Fitting an antibody to arsenate reductase

An arginine, one residue from the end of the chain, marks the edge of this site on bacterial arsenate reductase. Nearby lie exposed leucines and a helix ending in a glutamate and a glutamine. The binder is an antibody Fv, numbered sequentially along each chain. All structures and changes in binding come from computation, and none has been checked by experiment.

Target: MSETLRIYHNARCSKSRAACALVREQGFEPEVVEYLKSPPSRSELAELLRKLGMPAVSIVRKGEDIYKSEYQGRELNEEQWLDAVVKHPILIERPIVVRGERAVVARPPERVLELLRD

Starting design: VH: EVQLVQSGAEVKKPGESLKISCRGSGYTFTDYWIGWVRQMPGKGLEWMGIIHAGRGVTRYSPSFQGQVTISADKSINTAYLQWSSLKASDTAMYYCARAGNRKTPLLRLGAYWGQGTLVTVSS VL: DIQMTQSPSSLSASVGDRVTITCRASQSVYFLLNWYQQKPGKTPKLLIYAADRLESGVPSRFSGSGSGTDFTLTISSLQPEDFATYYCQQTLGLSKISFGQGTKVEIK

This is the structural model for those sequences.
Amino acid sequence: MSETLRIYHNARCSKSRAACALVREQGFEPEVVEYLKSPPSRSELAELLRKLGMPAVSIVRKGEDIYKSEYQGRELNEEQWLDAVVKHPILIERPIVVRGERAVVARPPERVLELLRD
Amino acid sequence: EVQLVQSGAEVKKPGESLKISCRGSGYTFTDYWIGWVRQMPGKGLEWMGIIHAGRGVTRYSPSFQGQVTISADKSINTAYLQWSSLKASDTAMYYCARAGNRKTPLLRLGAYWGQGTLVTVSS
Amino acid sequence: DIQMTQSPSSLSASVGDRVTITCRASQSVYFLLNWYQQKPGKTPKLLIYAADRLESGVPSRFSGSGSGTDFTLTISSLQPEDFATYYCQQTLGLSKISFGQGTKVEIK
Repeated sequence: MSETLRIYHNARCSKSRAACALVREQGFEPEVVEYLKSPPSRSELAELLRKLGMPAVSIVRKGEDIYKSEYQGRELNEEQWLDAVVKHPILIERPIVVRGERAVVARPPERVLELLRD
Repeated sequence: EVQLVQSGAEVKKPGESLKISCRGSGYTFTDYWIGWVRQMPGKGLEWMGIIHAGRGVTRYSPSFQGQVTISADKSINTAYLQWSSLKASDTAMYYCARAGNRKTPLLRLGAYWGQGTLVTVSS
Repeated sequence: DIQMTQSPSSLSASVGDRVTITCRASQSVYFLLNWYQQKPGKTPKLLIYAADRLESGVPSRFSGSGSGTDFTLTISSLQPEDFATYYCQQTLGLSKISFGQGTKVEIK
């Protein structure tokens, strides 16, 4: 069965740190992906969105300067949003936690518990 | 067949040390967490703490932190519970328990149980 | 520490009765709640895990429900072999495991 939890992590984010701690307190050792240092490829991001069951726009951080300067007020389609997030990884909402074919945006961090159910 | 076989009953005096054991068989010992549960005579179940048999990582309930030591020897597939100085209030049945799943230990935490070790501490 | 309070502490019931036991946590434990059965002189037996999942080999007359702070174990039609003490256990984290005080189910 799925053996590994992967966390798309930003150590400066309190919810991202809390999700990591919560996963470890459940007895897991997560694979930590620092997505700002090692950005996901377009195919990785598309796969992540498929596992989340969410469109690209729903994981866009609208508080980022690049969002406000380049994207605010625009109506982009799915491919255009995917392009935007690939181009600007800072736009990725965190933390995202993956187990096999399932993923959650861990906001609040306790949503990681949904992935522990069979 | 998963089995947890505990060491035999103990009769001790206050101040003596004790180490009781829980030997696992029928599975990969180092993949699983093993917990310890106390049940004082006529009382309910109390969680004491847990160890990952392979990594040696321990976590204690607050009321047992510093009161007991949980350890494992993976070369003989055995987990231990030990006291440096027993008190009369340590008189109880002690159980070891294994999680049902190695990856989600807290879902089916007490899926398998040892038979219990009765510890009697009296002058 | 997460306090788990079971109600009632004991009850008397007849074979065939529907029995309901509750468990309340002092803070949310989400779905991380197990139920155990223990007969005198025997080891505990896992009945329900993850609040509502039936452990393999446990009769379907046992069911669990609830989430967050309030949980229920139900025995739809009590059988002679069900007279025992029942414990809830929250498993929120490795350092936060605790049991309820138990509910004794006795023959009326």

Each trial alters the parent sequence, the best design up to that point. Antibody residues are labelled heavy-chain or light-chain.

In the first trial, leucine in place of light-chain Phe31 is predicted to diminish binding. The phenylalanine in CDR-L1 lies against target Leu113 and Arg117, whereas leucine reaches only Arg117. A broad ring probably spans the two better, and phenylalanine stays.

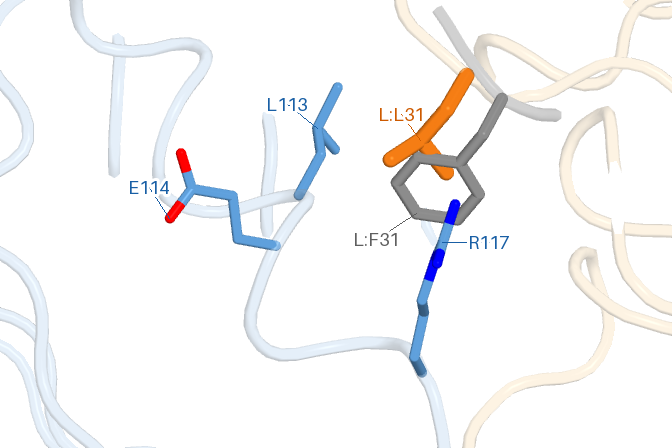
Leucine (new side chain, orange) in place of light-chain Phe31 (old, gray), with target Leu113, Glu114 and Arg117 (blue). In every panel, a dashed line is a polar contact in that particular model; the text counts only contacts that most of the models share.

Tyrosine in place of light-chain Leu92 is computed to be favorable. The leucine in CDR-L3 contributes a backbone hydrogen bond to target Gln26, while tyrosine rests against target Leu22 and Leu113. Covering these nonpolar side chains plausibly explains the gain, although heavy-chain contacts also shift. The mutation enters the parent sequence.

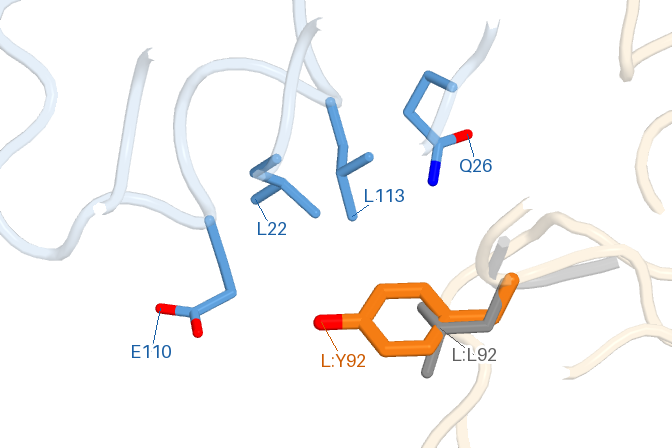
Tyrosine in place of light-chain Leu92, with target Leu22, Gln26, Glu110 and Leu113.

With tyrosine in place of light-chain Phe31 and lysine in place of light-chain Leu32, the modelled interface improves. Tyrosine preserves the ring's packing and adds hydrogen bonds to the target backbone at Leu113, Leu116 and Arg117. Lysine still touches Leu113 and also bonds to target Gln26. Heavy-chain Thr104, meanwhile, gains hydrogen bonds to target Arg99 and the Asp118 backbone, and packs against Leu116. Both mutations are retained, though their contributions cannot be separated.

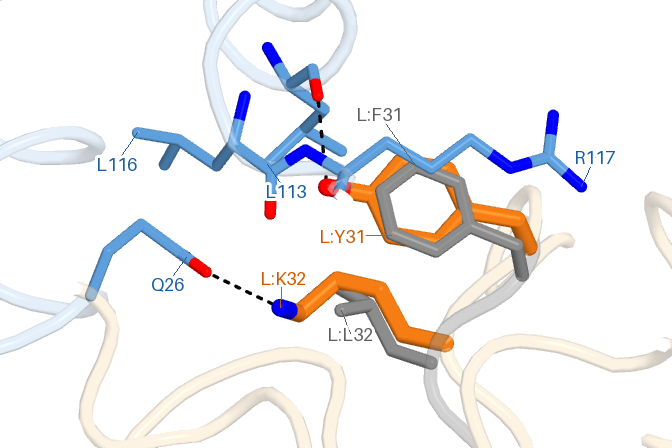
Tyrosine and lysine in place of light-chain Phe31 and Leu32, with target Gln26, Leu113, Leu116 and Arg117.

Asparagine in place of heavy-chain Leu106, together with lysine in place of light-chain Leu94, is expected to hurt badly. In the parent sequence these leucines lie against target Gln26 and Glu25, respectively, and the light-chain residue also bonds to Glu25 through its backbone. The mutant cannot be placed reliably on the target, so no new contacts explain the result. Both leucines remain.

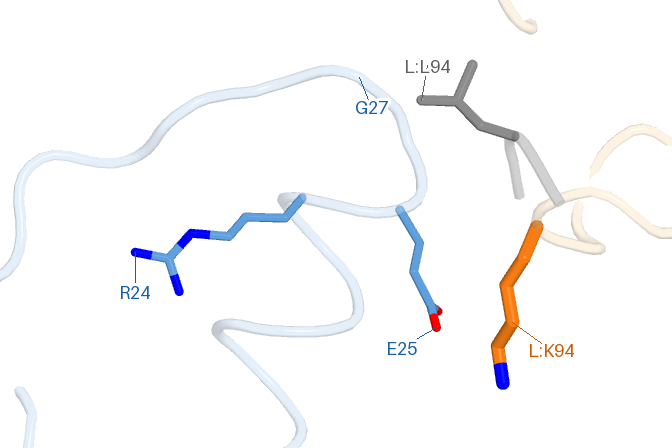
Lysine in place of light-chain Leu94, with target Arg24, Glu25 and Gly27.

For tryptophan in place of light-chain Arg53 and asparagine in place of light-chain Ser95, the predicted effect is strongly negative. Despite their like charges, the CDR-L2 arginine lies against target Arg117 and bonds to its backbone, while the serine bonds to target Glu25. The replacements only graze these partners, and heavy-chain Arg59 loses its salt bridge to Glu25. Hydrogen bonds thus disappear on both sides of the site, a likely cause. The pair is discarded.

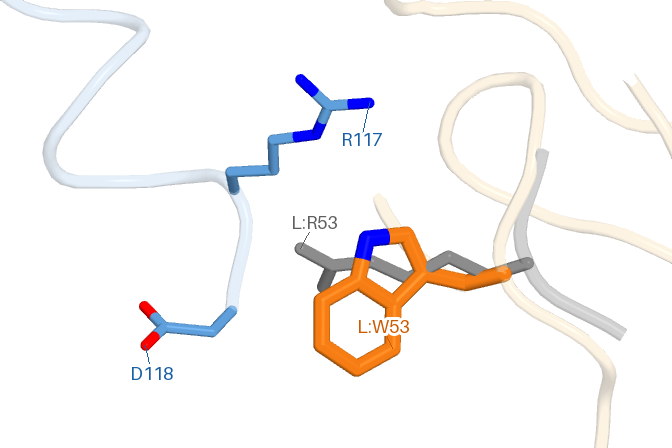
Tryptophan in place of light-chain Arg53, with target Arg117 and Asp118.

Arginine in place of light-chain Tyr30 is predicted to diminish binding sharply. Tyrosine covers target Glu110 and Leu113. Arginine could in principle pair with the glutamate, but it contacts only the leucine, and heavy-chain Thr104 loses its hold as well. The flat ring seems to matter more than a complementary charge, and it is kept.

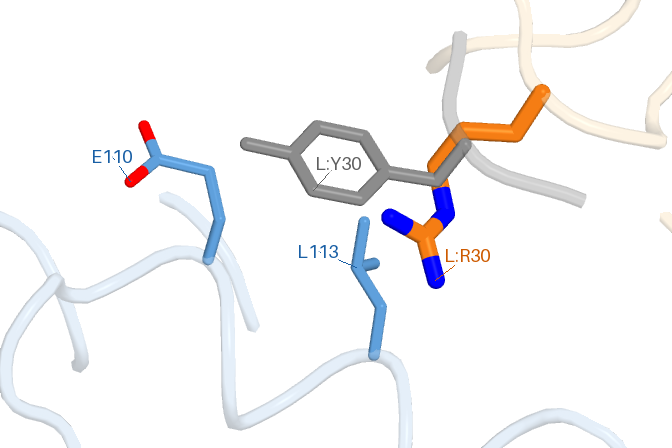
Arginine in place of light-chain Tyr30, with target Glu110 and Leu113.

Methionine in place of heavy-chain Lys103 leaves predicted binding about the same. Both side chains lie against target Glu3 from CDR-H3. Methionine adds contact with target Phe28, while heavy-chain Thr104 loses its bond to Arg99. The positive charge appears dispensable, but without a gain the parent sequence stands.

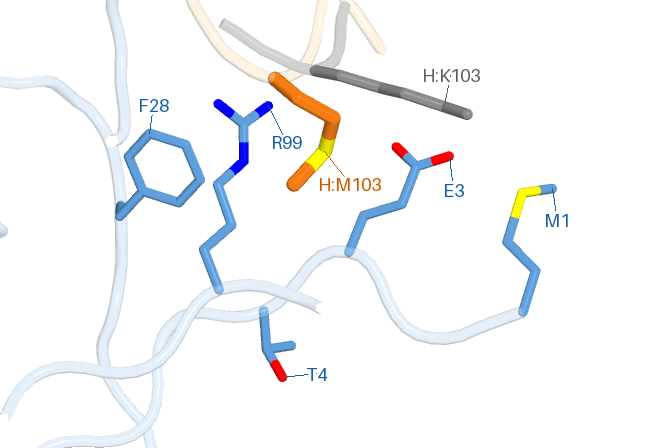
Methionine in place of heavy-chain Lys103, with target Met1, Glu3, Thr4, Phe28 and Arg99.

The modelled interface deteriorates greatly with valine in place of light-chain Tyr31 and histidine in place of light-chain Gly93. Histidine reaches target Leu22 and Glu25, where glycine offers little. Valine, however, makes no lasting contact, and heavy-chain Thr104 disengages. Losing the tyrosine's packing and hydrogen bonds is the likelier cause, though the pairing leaves this uncertain. Neither mutation is kept.

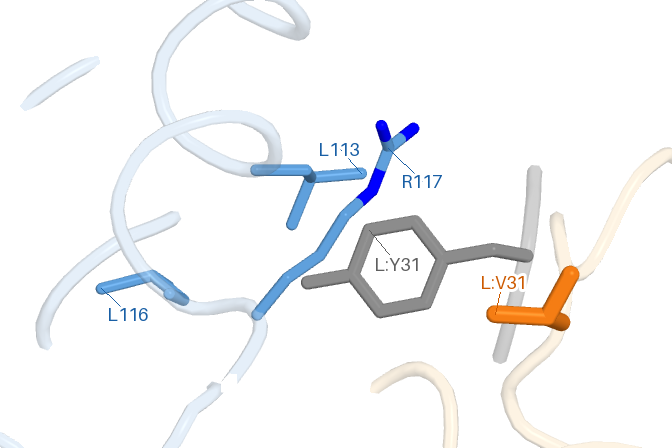
Valine in place of light-chain Tyr31, with target Leu113, Leu116 and Arg117.

Valine in place of heavy-chain Thr104, combined with glutamate in place of light-chain Tyr31, is computed to be unfavorable. Valine resembles threonine in shape but lacks its hydroxyl, and it merely rests against target Asp118. Glutamate only brushes target Arg117 despite their opposite charges. A new salt bridge from light-chain Arg53 to Asp118 apparently cannot repay the lost hydrogen bonds, and the pair is dropped.

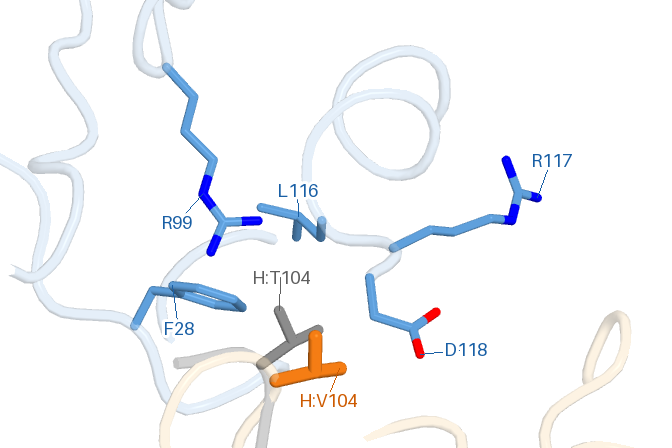
Valine in place of heavy-chain Thr104, with target Phe28, Arg99, Leu116, Arg117 and Asp118.

Valine in place of light-chain Leu94 is expected to make little difference. It preserves both the packing and the hydrogen bonds with target Glu25, while contacts elsewhere are gained and lost. Those bonds use the antibody's backbone, which may explain why a smaller nonpolar side chain serves equally well. Leucine stays.

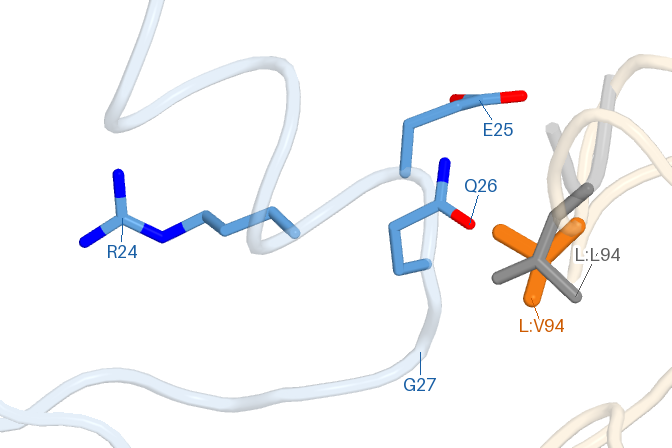
Valine in place of light-chain Leu94, with target Arg24, Glu25, Gln26 and Gly27.

Leucine in place of heavy-chain Pro105 and phenylalanine in place of heavy-chain Leu107 are together expected to hurt severely. Proline sits against target Gly27 and Phe28, but its replacement scarcely meets the surface. Phenylalanine keeps the contacts with target Arg117 and Asp118, yet heavy-chain Thr104, next to the mutated proline, loses its partners. Removing a rigid residue and adding bulk may reshape CDR-H3. Both mutations are set aside.

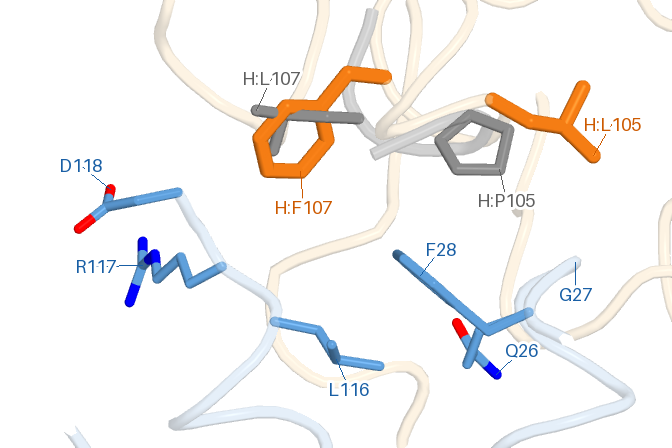
Leucine and phenylalanine in place of heavy-chain Pro105 and Leu107, with target Gln26, Gly27, Phe28, Leu116, Arg117 and Asp118.

The predicted effect is negative for valine in place of heavy-chain Leu106 with arginine in place of light-chain Tyr92. Valine still touches target Gln26. Arginine keeps the backbone bond that tyrosine makes to Gln26 in the parent sequence, but leaves target Leu22 uncovered. This fits the earlier benefit of a ring here, although valine may share the blame. The parent sequence is unchanged.

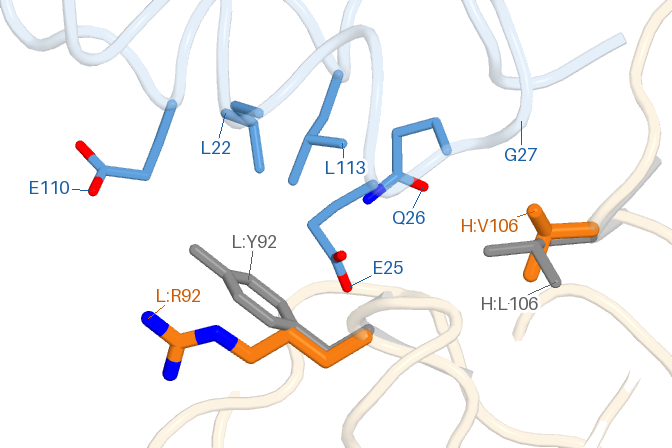
Arginine in place of light-chain Tyr92 and valine in place of heavy-chain Leu106, with target Leu22, Glu25, Gln26, Gly27, Glu110 and Leu113.

On its own, phenylalanine in place of heavy-chain Leu107 is predicted to diminish binding. It touches target Arg117 and Asp118 as leucine does, but heavy-chain Thr104 again loses Arg99, Leu116 and Asp118, perhaps because the ring displaces the loop. The penalty is milder than when heavy-chain Pro105 also changes, suggesting that the proline matters too. Leucine is retained.

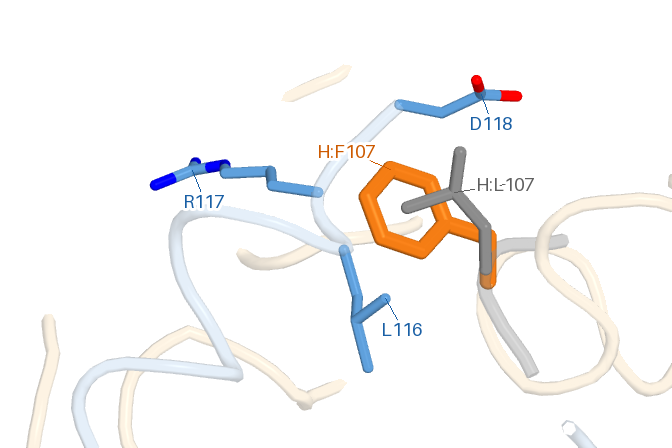
Phenylalanine in place of heavy-chain Leu107, with target Leu116, Arg117 and Asp118.

Serine in place of light-chain Tyr31 is computed to be highly unfavorable. It keeps none of the tyrosine's contacts with target Leu113, Leu116 and Arg117, and heavy-chain Thr104 comes away too. This single mutation suggests that a hydroxyl needs the ring to carry it to the target backbone. Tyrosine stays.

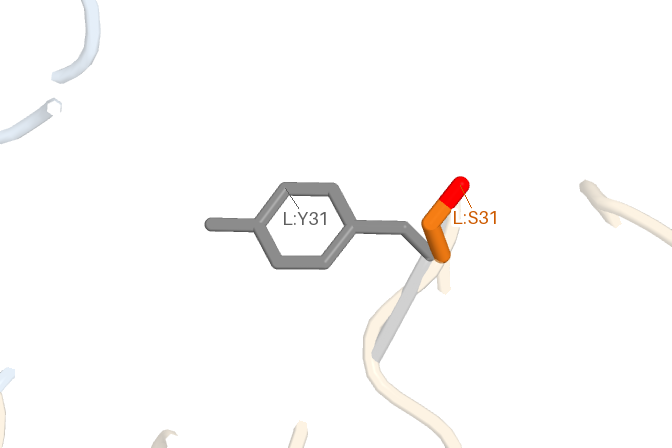
Serine in place of light-chain Tyr31, with the old binder superimposed on the new pose and no target residues drawn.

With serine in place of heavy-chain Thr104 and isoleucine in place of light-chain Tyr31, the modelled interface deteriorates markedly. Isoleucine finds no stable partner, and serine only skims target Phe28 and Arg99 without the threonine's hydrogen bonds. Because removing the tyrosine alone also dislodges that threonine, serine cannot be judged separately. Neither mutation is adopted.

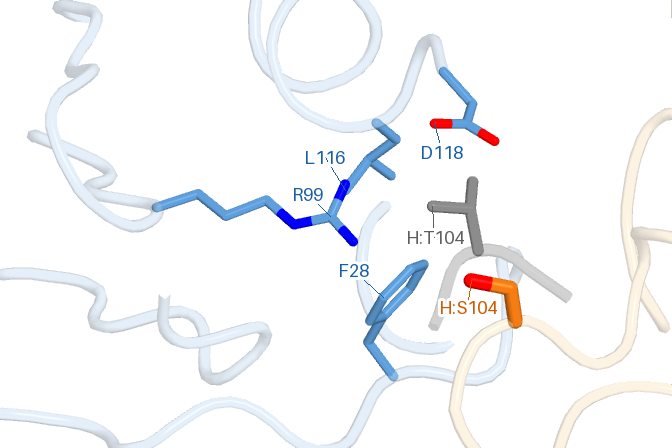
Serine in place of heavy-chain Thr104, with target Phe28, Arg99, Leu116 and Asp118.

Isoleucine in place of light-chain Thr91, along with arginine in place of light-chain Gly93, is predicted to boost binding. Neither threonine nor isoleucine keeps contact with the target. Arginine lies along target Leu22 and Glu25, which glycine hardly reaches, though it forms no salt bridge. Heavy-chain Trp33 also gains a bond to the target's Gly27 backbone. The added packing may account for the gain, but isoleucine could act indirectly. Both mutations are carried forward.

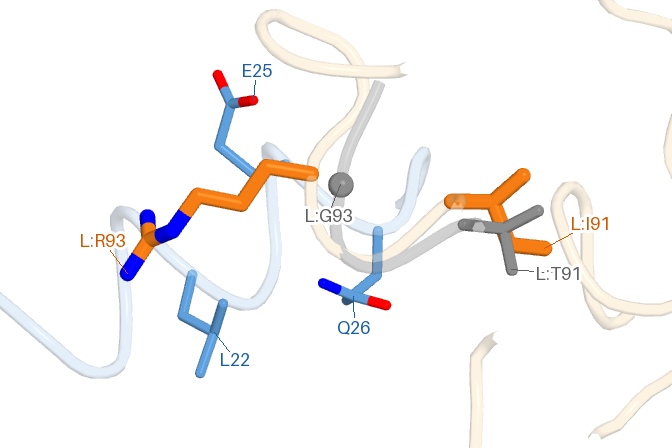
Arginine and isoleucine in place of light-chain Gly93 and Thr91, with target Leu22, Glu25 and Gln26.

This design is the best overall, with a confidently modelled interface and far better predicted binding than the start. It carries light-chain Tyr31, Lys32, Ile91, Tyr92 and Arg93.

Final design: VH: EVQLVQSGAEVKKPGESLKISCRGSGYTFTDYWIGWVRQMPGKGLEWMGIIHAGRGVTRYSPSFQGQVTISADKSINTAYLQWSSLKASDTAMYYCARAGNRKTPLLRLGAYWGQGTLVTVSS VL: DIQMTQSPSSLSASVGDRVTITCRASQSVYYKLNWYQQKPGKTPKLLIYAADRLESGVPSRFSGSGSGTDFTLTISSLQPEDFATYYCQQIYRLSKISFGQGTKVEIK

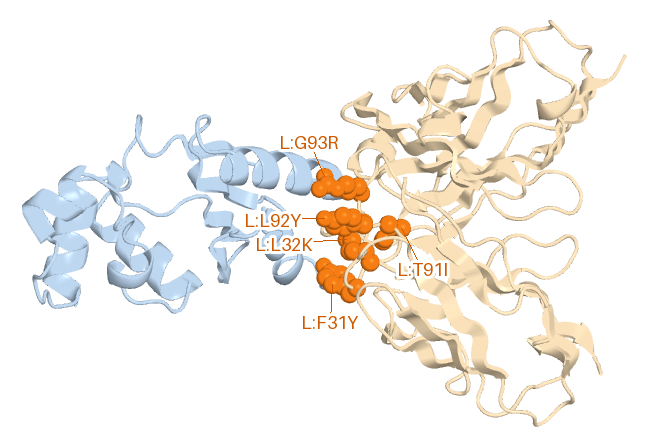
The final complex, with the target pale blue, the binder pale orange and side chains that differ from the start as orange spheres.

The predictions favor aromatic cover for target Leu22, Leu113 and Arg117, supplied by tyrosines at light-chain positions 30, 31 and 92. Position 31 appears especially demanding, with a ring for packing and a hydroxyl that reaches the target backbone. Around target Glu25 and Gln26, the favored design has light-chain Lys32 and Ser95 for hydrogen bonding, a modest nonpolar residue at light-chain 94 and a long side chain at light-chain 93. Light-chain Arg53 is worth keeping despite the like charge beside it, as is the heavy-chain stretch from Thr104 to Leu107, with its hydroxyl, rigid proline and two leucines. The predictions disfavor shrinking light-chain 31, enlarging heavy-chain 107 to a ring, and trading an interface tyrosine for a charged residue, even when an opposite charge lies nearby.